Antibody variants against a DUF3194 domain-containing protein

The target was the DUF3194 domain-containing protein from Candidatus Bathyarchaeota archaeon.

Target sequence: MTERRTSLSALTYEELERICDIAEEAARKYIVSKVPKEGISDLTISVSLESSESLNINVDVEVRLSPIYGNVNVKELVRGSVKAAFKAVEKHLSSIRRMSHEQCGVHTKN

Starting antibody Fv, numbered sequentially along each chain: VH: EVQLVESGGGLVQPGGSLRLSCAASGYTLRNYPIHWVRQAPGKGLEWIGGIGTYFPIKIFSPKFKGRFTISADTSKNTAYLQMNSLRAEDTAVYYCARLEKGIGFDYWGQGTLVTVSS VL: DIQMTQSPSSLSASVGDRVTITCRASSSVDGLKVHWYQQKPGKAPKLLIYSASTLQSGVPSRFSGSRSGTDFTLTISSLQPEDFATYYCQQLYTGATFGQGTKVEIK

In silico complex, binder last:
């Protein structure tokens, strides 16, 4: 279970859900890029988010592989998937900041 | 048929703790955020925070972060408000309300009274 | 968060009067969604109007809502005895913030 904190302007509920979707999809995509779907016995990706004065994102990944993939390092697989999730979220948050700056620039003289 | 029922209110001393429950029926809690709103006697509505749907997304009014926490148990179709370090000014009726996105708080519970007094 | 300043804090009117209640948002945001609630004594609030101007199901057509910039208005075109209540606006763009409330008394 890994937690990251970022300071951002308040986001809409829809944007918070989008962030969670992005994290989950990136984690899943990473795992299936390393192990075929047939080799995954169970995969649970839990994303949670707390928003107040700051944004706190928690990504927890649990994976069980079929015995045929017993030599795969599950801890490294999970760590990589969590890193991929946070990387995708950070990229998206940077995109939101650029969009917000463009909207502020439209409201103010550029 | 949609119903929200708060419970767990009562008398508590300053510095104490109390956990409120919001039992939902007629729909699946996981599909709609639940928010907590309180109203001190003779006062207006004050938003505390909410907990999201498919993803556990918690949003808090800055005023309540740290003393109050919100959780949900989807297997029991129930949301919770944990209140710690209670003070006299926390005396209020506590409501839970369902958020329908794009519409607002479309269903409310009846409220449960919390009295913080020595 | 966006603050909602509601006015007046109370008013008295006669049956049949047109009543207007105003909320002002602290920020001008295009996606700002403002909702209106009615609360009668001893009862939970009840949603009247969502997204500034759309009536919730079962709400009489004498209620209407509008937006002009950061100003949001609830109007009751012909006040009825059952409209005695306190009215609240609420923003749901970021978090949730209520106005202070307007108590409507019928003479």
């Amino acid at each position: 279970m890994t937690e990251r904190r970022t300071s951002l302007s308040a986001l809409t509920y829809e944007e918070l859900e989008r962030i969670c979707d992005i994290a989950e999809e990136a984690a899943r995509k990473y795992i299936v890029s390393k192990v075929p779907k047939e080799g995954i016995s169970d995969l649970t990706i839990s994303v949670s988010l707390e928003s107040s004065e700051s944004l706190n994102i928690n990504v927890d990944v649990e994976v069980r592989l079929s015995p045929i993939y017993g030599n795969v390092n599950v801890k490294e697989l999970v760590r990589g998937s969590v890193k991929a999730a946070f990387k995708a979220v950070e990229k998206h948050l940077s995109s939101i900041r650029r969009m917000s700056h463009e909207q502020c620039g439209v409201h103010t003289k550029n | 048929e949609v119903q929200l029922v708060e419970s767990g209110g009562g008398l508590v001393q300053p510095g104490g703790s109390l956990r409120l429950s919001c039992a939902a029926s007629g729909y699946t809690l996981r599909n709609y955020p639940i928010h907590w709103v309180r109203q001190a006697p003779g006062k207006g509505l004050e938003w505390i925070g909410g907990i999201g749907t498919y993803f556990p997304i918690k949003i808090f009014s800055p005023k309540f972060k740290g003393r109050f926490t919100i959780s949900a148990d989807t297997s029991k179709n129930t949301a919770y408000l944990q209140m710690n370090s209670l003070r006299a000014e926390d005396t209020a009726v506590y409501y839970c309300a369902r958020l329908e996105k794009g519409i607002g708080f479309d269903y409310w519970g009846q409220g449960t009274l919390v009295t913080v007094s020595s | 968060d966006i603050q909602m300043t509601q006015s007046p804090s109370s008013l008295s009117a006669s049956v049949g009067d047109r009543v207007t209640i105003t909320c002002r948002a602290s920020s001008s945001v295009d996606g700002l969604k403002v909702h209106w609630y009615q609360q009668k004594p001893g009862k939970a609030p009840k949603l009247l109007i969502y997204s500034a101007s759309t009536l919730q199901s079962g709400v009489p057509s004498r209620f209407s809502g509008s937006r002009s910039g950061t100003d949001f208005t609830l109007t009751i075109s012909s006040l009825q005895p059952e409209d005695f209540a306190t009215y609240y606006c609420q923003q749901l763009y970021t978090g949730a913030t209520f106005g202070q409330g307007t108590k409507v008394e019928i003479k």

Every structure and effect described here came from computational prediction rather than measurement.

1. Changing I to M at heavy position 57 and T to I at light position 94 gave a variant that ranked far lower than the starting design. Heavy I57, in CDR-H2, had nestled among target Y13, L16, E17, C20 and L49, while light T94, in CDR-L3, had rested against target A10. The variant could not be placed reliably on the target, so there were no new contacts to explain the loss.

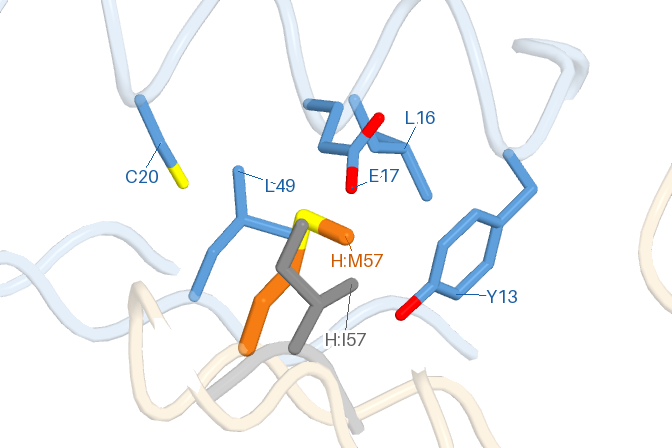
I to M at heavy position 57, with the old side chain in gray, the new one in orange, and target Y13, L16, E17, C20 and L49 in blue. The close-ups each come from a single predicted structure, whose polar contacts are dashed; only those that persist from model to model count as bonds in the text.

2. F to I at heavy position 55, with P to S at heavy position 56, brought a predicted loss against the start. In CDR-H2, heavy F55 had spanned target C20 and D21 on a helix and V47 on a strand; isoleucine reached only C20. Heavy S56 kept the proline's contacts, but heavy K65 lost its hydrogen bond to target S52. The missing ring was a plausible cause, though it was not tested alone here.

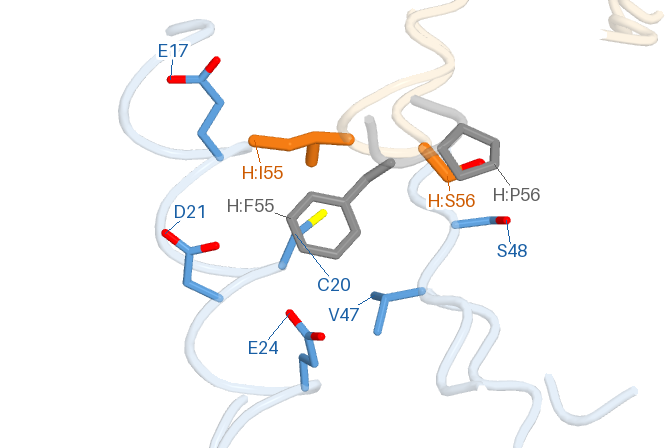
F to I at heavy position 55 and P to S at heavy position 56, near target C20, D21, V47 and S48.

3. The variant with P to I at heavy position 56 and E to D at heavy position 100 ranked higher and became the current lead. Like proline, heavy I56 lay against target S48 and made a backbone hydrogen bond with target L49. Heavy position 100, in CDR-H3, had no lasting target contact with either side chain, and heavy F55 lost touch with target V47. The contacts did not explain the gain, although isoleucine's preference for extended backbones may have suited pairing with a target strand.

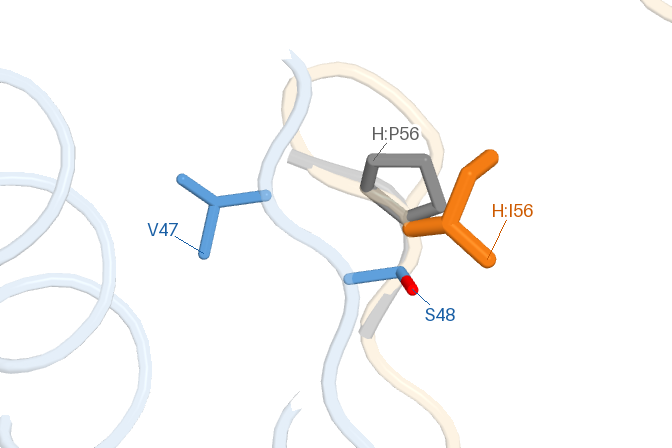
P to I at heavy position 56, beside target V47 and S48.

4. A large predicted loss followed F to N at heavy position 55 and I to Y at heavy position 57. Heavy N55 still met target C20 and hydrogen-bonded to target D21, but heavy Y57 lacked the isoleucine's contact with C20. Target Y13 also changed partners, leaving heavy P33 for heavy H35, heavy L99 and light G95. This suggested that the bulky tyrosine had shifted the fit, at a cost the new hydrogen bonds could not repay.

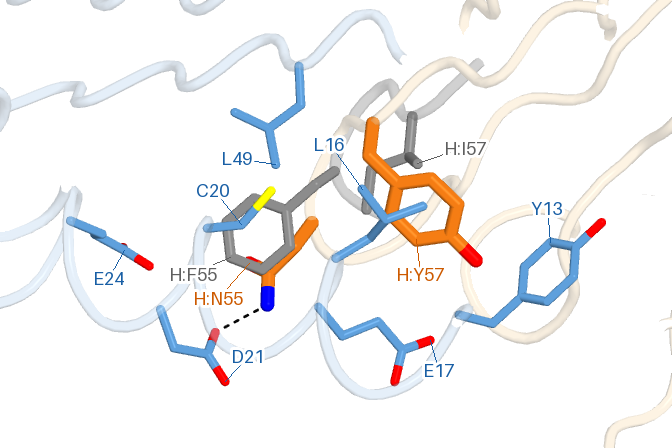
F to N at heavy position 55 and I to Y at heavy position 57, among target Y13, L16, C20, D21 and L49.

5. K to G at heavy position 101, together with Y to F at light position 93, ranked lower than the current lead. Heavy K101, in CDR-H3, had formed a salt bridge with target E17, whereas glycine only grazed target E14. Light F93, in CDR-L3, sat against target T12 as the tyrosine had. Removing a positive charge beside an acidic helix seemed the likelier cause.

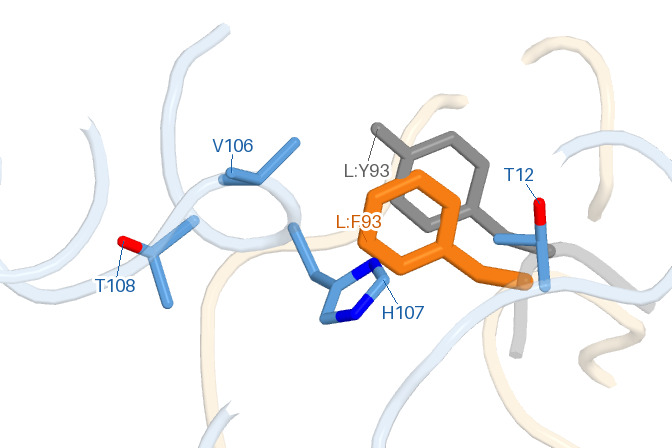
Y to F at light position 93, with target T12, V106, H107 and T108.

6. Pairing K to D at heavy position 101 with Y to H at light position 93 produced a predicted loss. The salt bridge to target E17 disappeared, and the aspartate sat near target E14, where like charges would be expected to repel. Light H93 kept only a faint contact with target T12. Either change could have hurt, and added contacts from heavy F55 to target E24 and V47 did not rescue the variant.

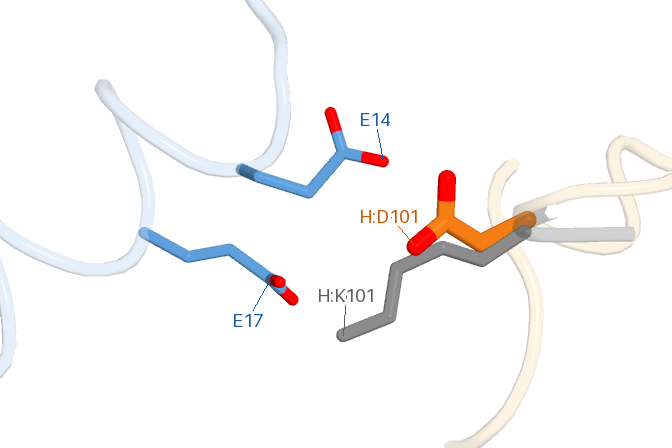
K to D at heavy position 101, near target E14 and E17.

7. With F to P at heavy position 55 and I to P at heavy position 56, the design ranked lower. Heavy P55 retained target C20 but gave up D21. Heavy P56, the starting residue restored, preserved the contact with target S48 and the backbone bond to L49. Reduced coverage of the helix may have mattered, as may the stiffness of consecutive prolines.

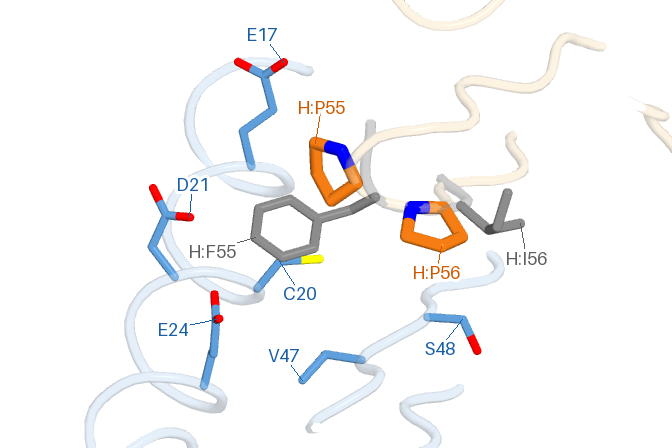
F to P at heavy position 55 and I to P at heavy position 56, beside target C20, D21, V47 and S48.

8. K to Y at heavy position 101 and K to F at light position 33 led to a predicted loss. Both lysines had made salt bridges, heavy K101 with target E17 and light K33, in CDR-L1, with target E14. Heavy Y101 leaned on target Y13 instead, and light F33 found no consistent partner. Aromatic rings appeared to be poor substitutes for positive charges facing these glutamates.

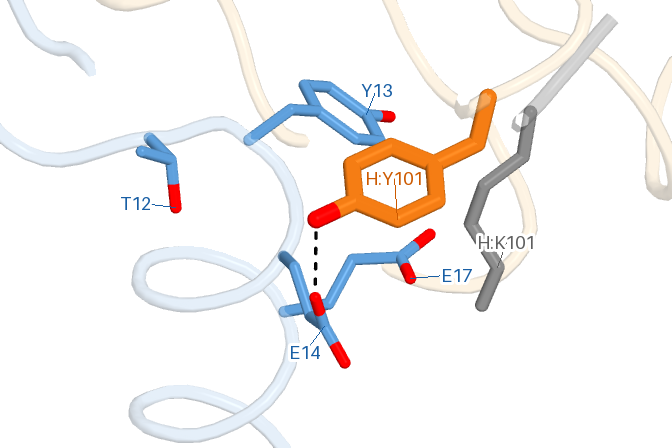
K to Y at heavy position 101, with target T12, Y13, E14 and E17.

9. A single change, T to G at light position 94, gave a predicted gain and was carried into the current lead. Threonine had pressed against target A10, while glycine only brushed A10 and L11. However, neighboring light Y93 gained a backbone hydrogen bond with target T12, and heavy F55 reached target E24. Glycine's small size and flexibility may have let CDR-L3 settle against the target loop, making the side-chain contact worth giving up.

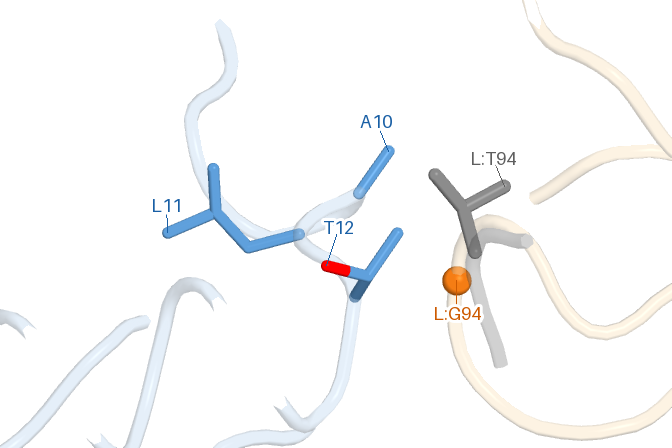
T to G at light position 94, beside target A10, L11 and T12.

10. On its own, I to Y at heavy position 57 ranked far lower. The tyrosine touched target Y13, L16, E17 and L49 but missed C20, as in variant 4. This time the damage could be assigned to that change alone. The largely hydrophobic site between helix and strand probably fitted a compact, branched side chain better than a long ring with a polar tip.

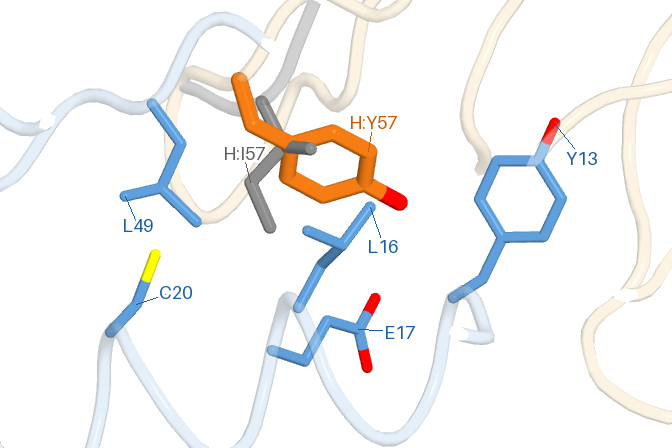
I to Y at heavy position 57, among target Y13, L16, E17, C20 and L49.

11. Changing F to V at heavy position 55 caused a large predicted loss. Phenylalanine had covered target C20, D21, E24 and V47, of which valine kept only C20. The backbone bond between light Y93 and target T12 also vanished. Since valine is hydrophobic too, this isolated change suggested that the position needed the breadth and reach of a ring.

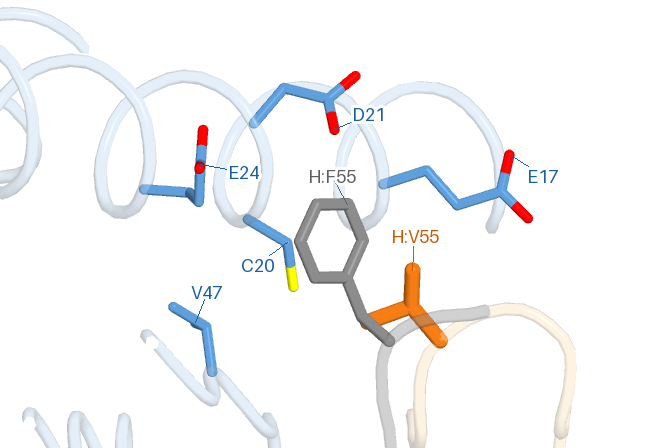
F to V at heavy position 55, near target C20, D21, E24 and V47.

12. The variant combining P to K at heavy position 33 with G to Y at heavy position 52 ranked far lower. Heavy P33, in CDR-H1, had rested on target Y13, which heavy G52, in CDR-H2, only skimmed. Both larger replacements contacted target Y13 and E17, with heavy K33 forming a salt bridge to E17. Meanwhile heavy K101 lost its packing with Y13 and its own bridge to E17, and heavy F55 lost target E24. The added bulk seemed to displace established interactions.

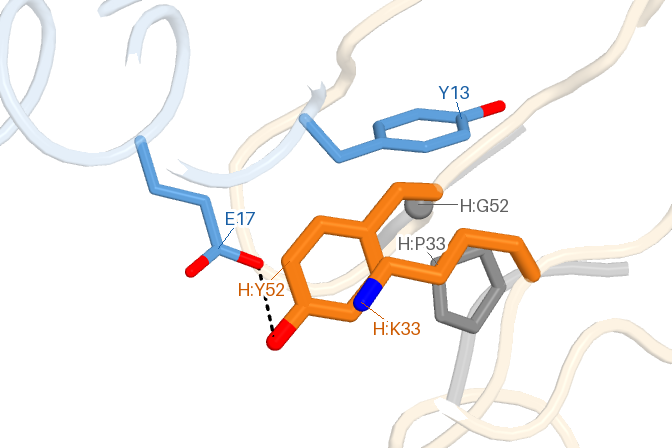
P to K at heavy position 33 and G to Y at heavy position 52, with target Y13 and E17.

13. K to G at heavy position 101 and Y to F at light position 93 were tried again, now alongside light G94, and the predicted loss was large. Heavy G101 gave up packing with target Y13 and the salt bridge to E17, and scarcely reached E14. Light F93 kept target A10 but lost both the packing and the backbone bond with T12. The current lead had more to lose at these positions, which may explain the steeper fall than in variant 5.

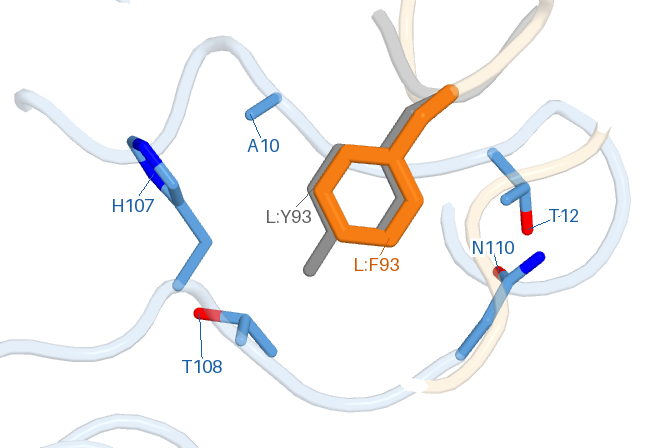
Y to F at light position 93, with target A10, T12, H107, T108 and N110.

14. I to R at heavy position 59, with S to T at light position 27, ranked far lower. Heavy I59, in CDR-H2, had lain against target L16. Arginine kept that contact, touched target Y13 and hydrogen-bonded to the backbone of target L11. Heavy H35 also engaged Y13, but light Y93 lost its backbone bond to target T12 and heavy F55 lost target E24. Light position 27, in CDR-L1, made no stable contact before or after, so a long, charged residue at a hydrophobic spot was the likelier problem.

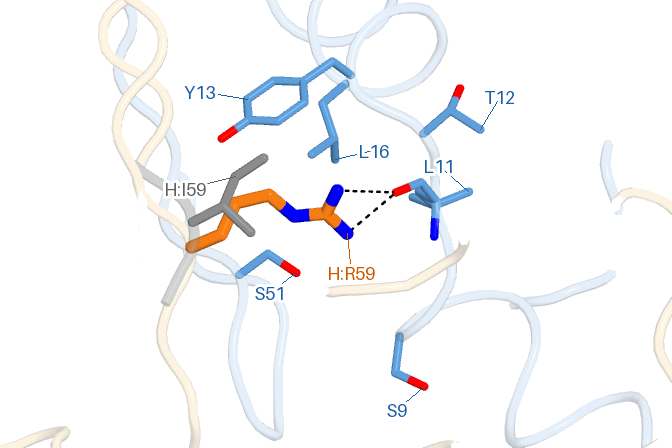
I to R at heavy position 59, near target L11, T12, Y13 and L16.

15. Y to R at heavy position 54 and Y to Q at light position 93 brought a predicted gain, and both entered the current lead. Heavy Y54, in CDR-H2, had hardly reached target E17, whereas arginine formed salt bridges with E17 and D21. Light Q93 shed the ring's packing against target A10 and T12 but preserved the backbone bond to T12. Better charge pairing with the helix probably contributed, though neither change was tested alone.

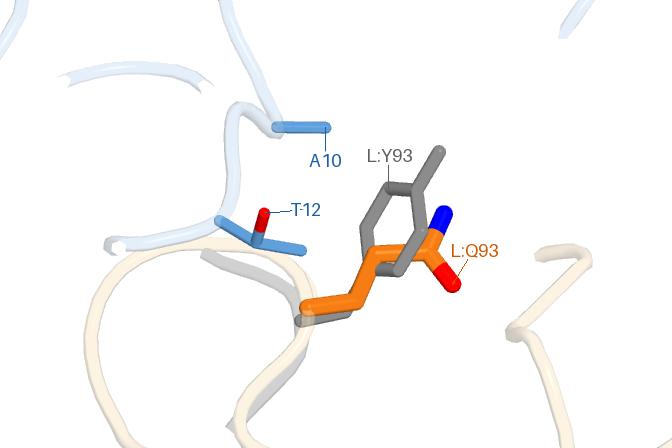
Y to Q at light position 93, beside target A10 and T12.

16. After R to Q at heavy position 54 and F to E at heavy position 55, the design ranked far lower. No trustworthy arrangement of the complex emerged, leaving only the old contacts as clues. The changes removed the charge paired with target E17 and D21 and the ring covering target C20, D21, E24 and V47. A glutamate facing this acidic surface would also be expected to be repelled.

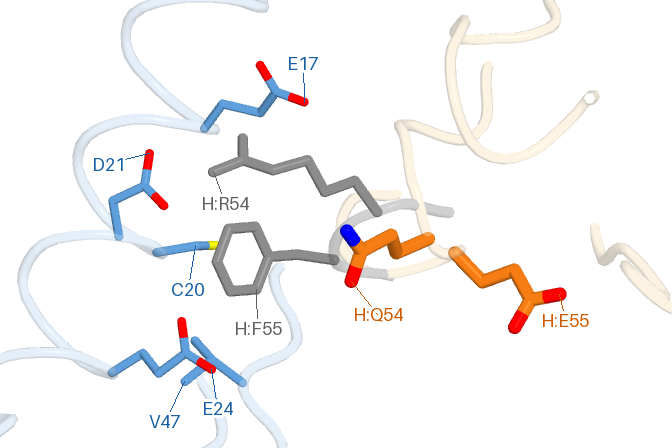
R to Q at heavy position 54 and F to E at heavy position 55, overlaid on the earlier design's pose, with target E17, C20, D21, E24 and V47.

17. F to Y at heavy position 55 left the ranking essentially unchanged, and the current lead kept phenylalanine. Tyrosine still covered target C20, D21 and V47, losing E24 but adding a hydrogen bond to D21. Every variant with a nonaromatic residue here had ranked lower, so the ring appeared to be the important feature, with the hydroxyl offering no clear net benefit.

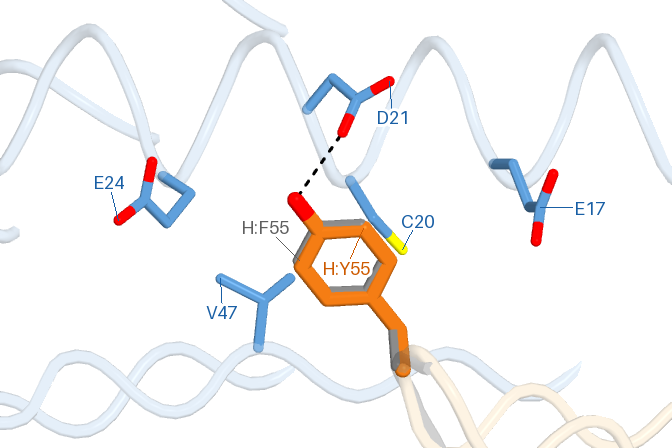
F to Y at heavy position 55, near target C20, D21, E24 and V47.

The best design overall was variant 15, which ranked far higher than the start and had a confidently predicted interface. Its heavy chain carried Y to R at position 54, P to I at position 56 and E to D at position 100. Its light chain carried Y to Q at position 93 and T to G at position 94.

Final sequence: VH: EVQLVESGGGLVQPGGSLRLSCAASGYTLRNYPIHWVRQAPGKGLEWIGGIGTRFIIKIFSPKFKGRFTISADTSKNTAYLQMNSLRAEDTAVYYCARLDKGIGFDYWGQGTLVTVSS VL: DIQMTQSPSSLSASVGDRVTITCRASSSVDGLKVHWYQQKPGKAPKLLIYSASTLQSGVPSRFSGSRSGTDFTLTISSLQPEDFATYYCQQLQGGATFGQGTKVEIK

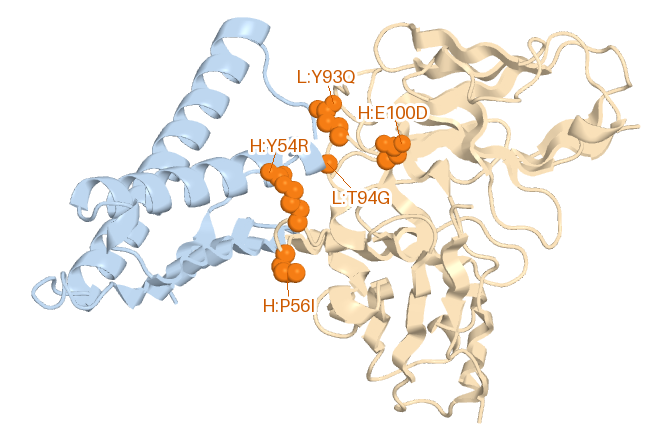
The whole final complex, with the target in pale blue, the binder in pale orange and the side chains that differ from the start as orange spheres.

The predictions favored a binder built around CDR-H2, with the backbones of heavy I56, K58 and framework F60 paired to the target strand at L49 and S51. Beside that pairing, they favored an aromatic ring, F or Y, at heavy position 55, and compact hydrophobic isoleucines at heavy positions 57 and 59 against target Y13 and L16. Positive side chains at heavy positions 54 and 101 and light position 33 complemented target E14, E17 and D21. In CDR-L3, glycine was preferred to threonine at light position 94, apparently helping the backbone at light position 93 bond to target T12.

The predictions argued against small side chains at heavy position 55 and tyrosine at heavy position 57. Less directly, through paired changes, they disfavored removing positive charges or adding negative ones opposite the acidic helix, and crowding target Y13 with larger residues at heavy positions 33, 52 and 59, even when those residues made new contacts.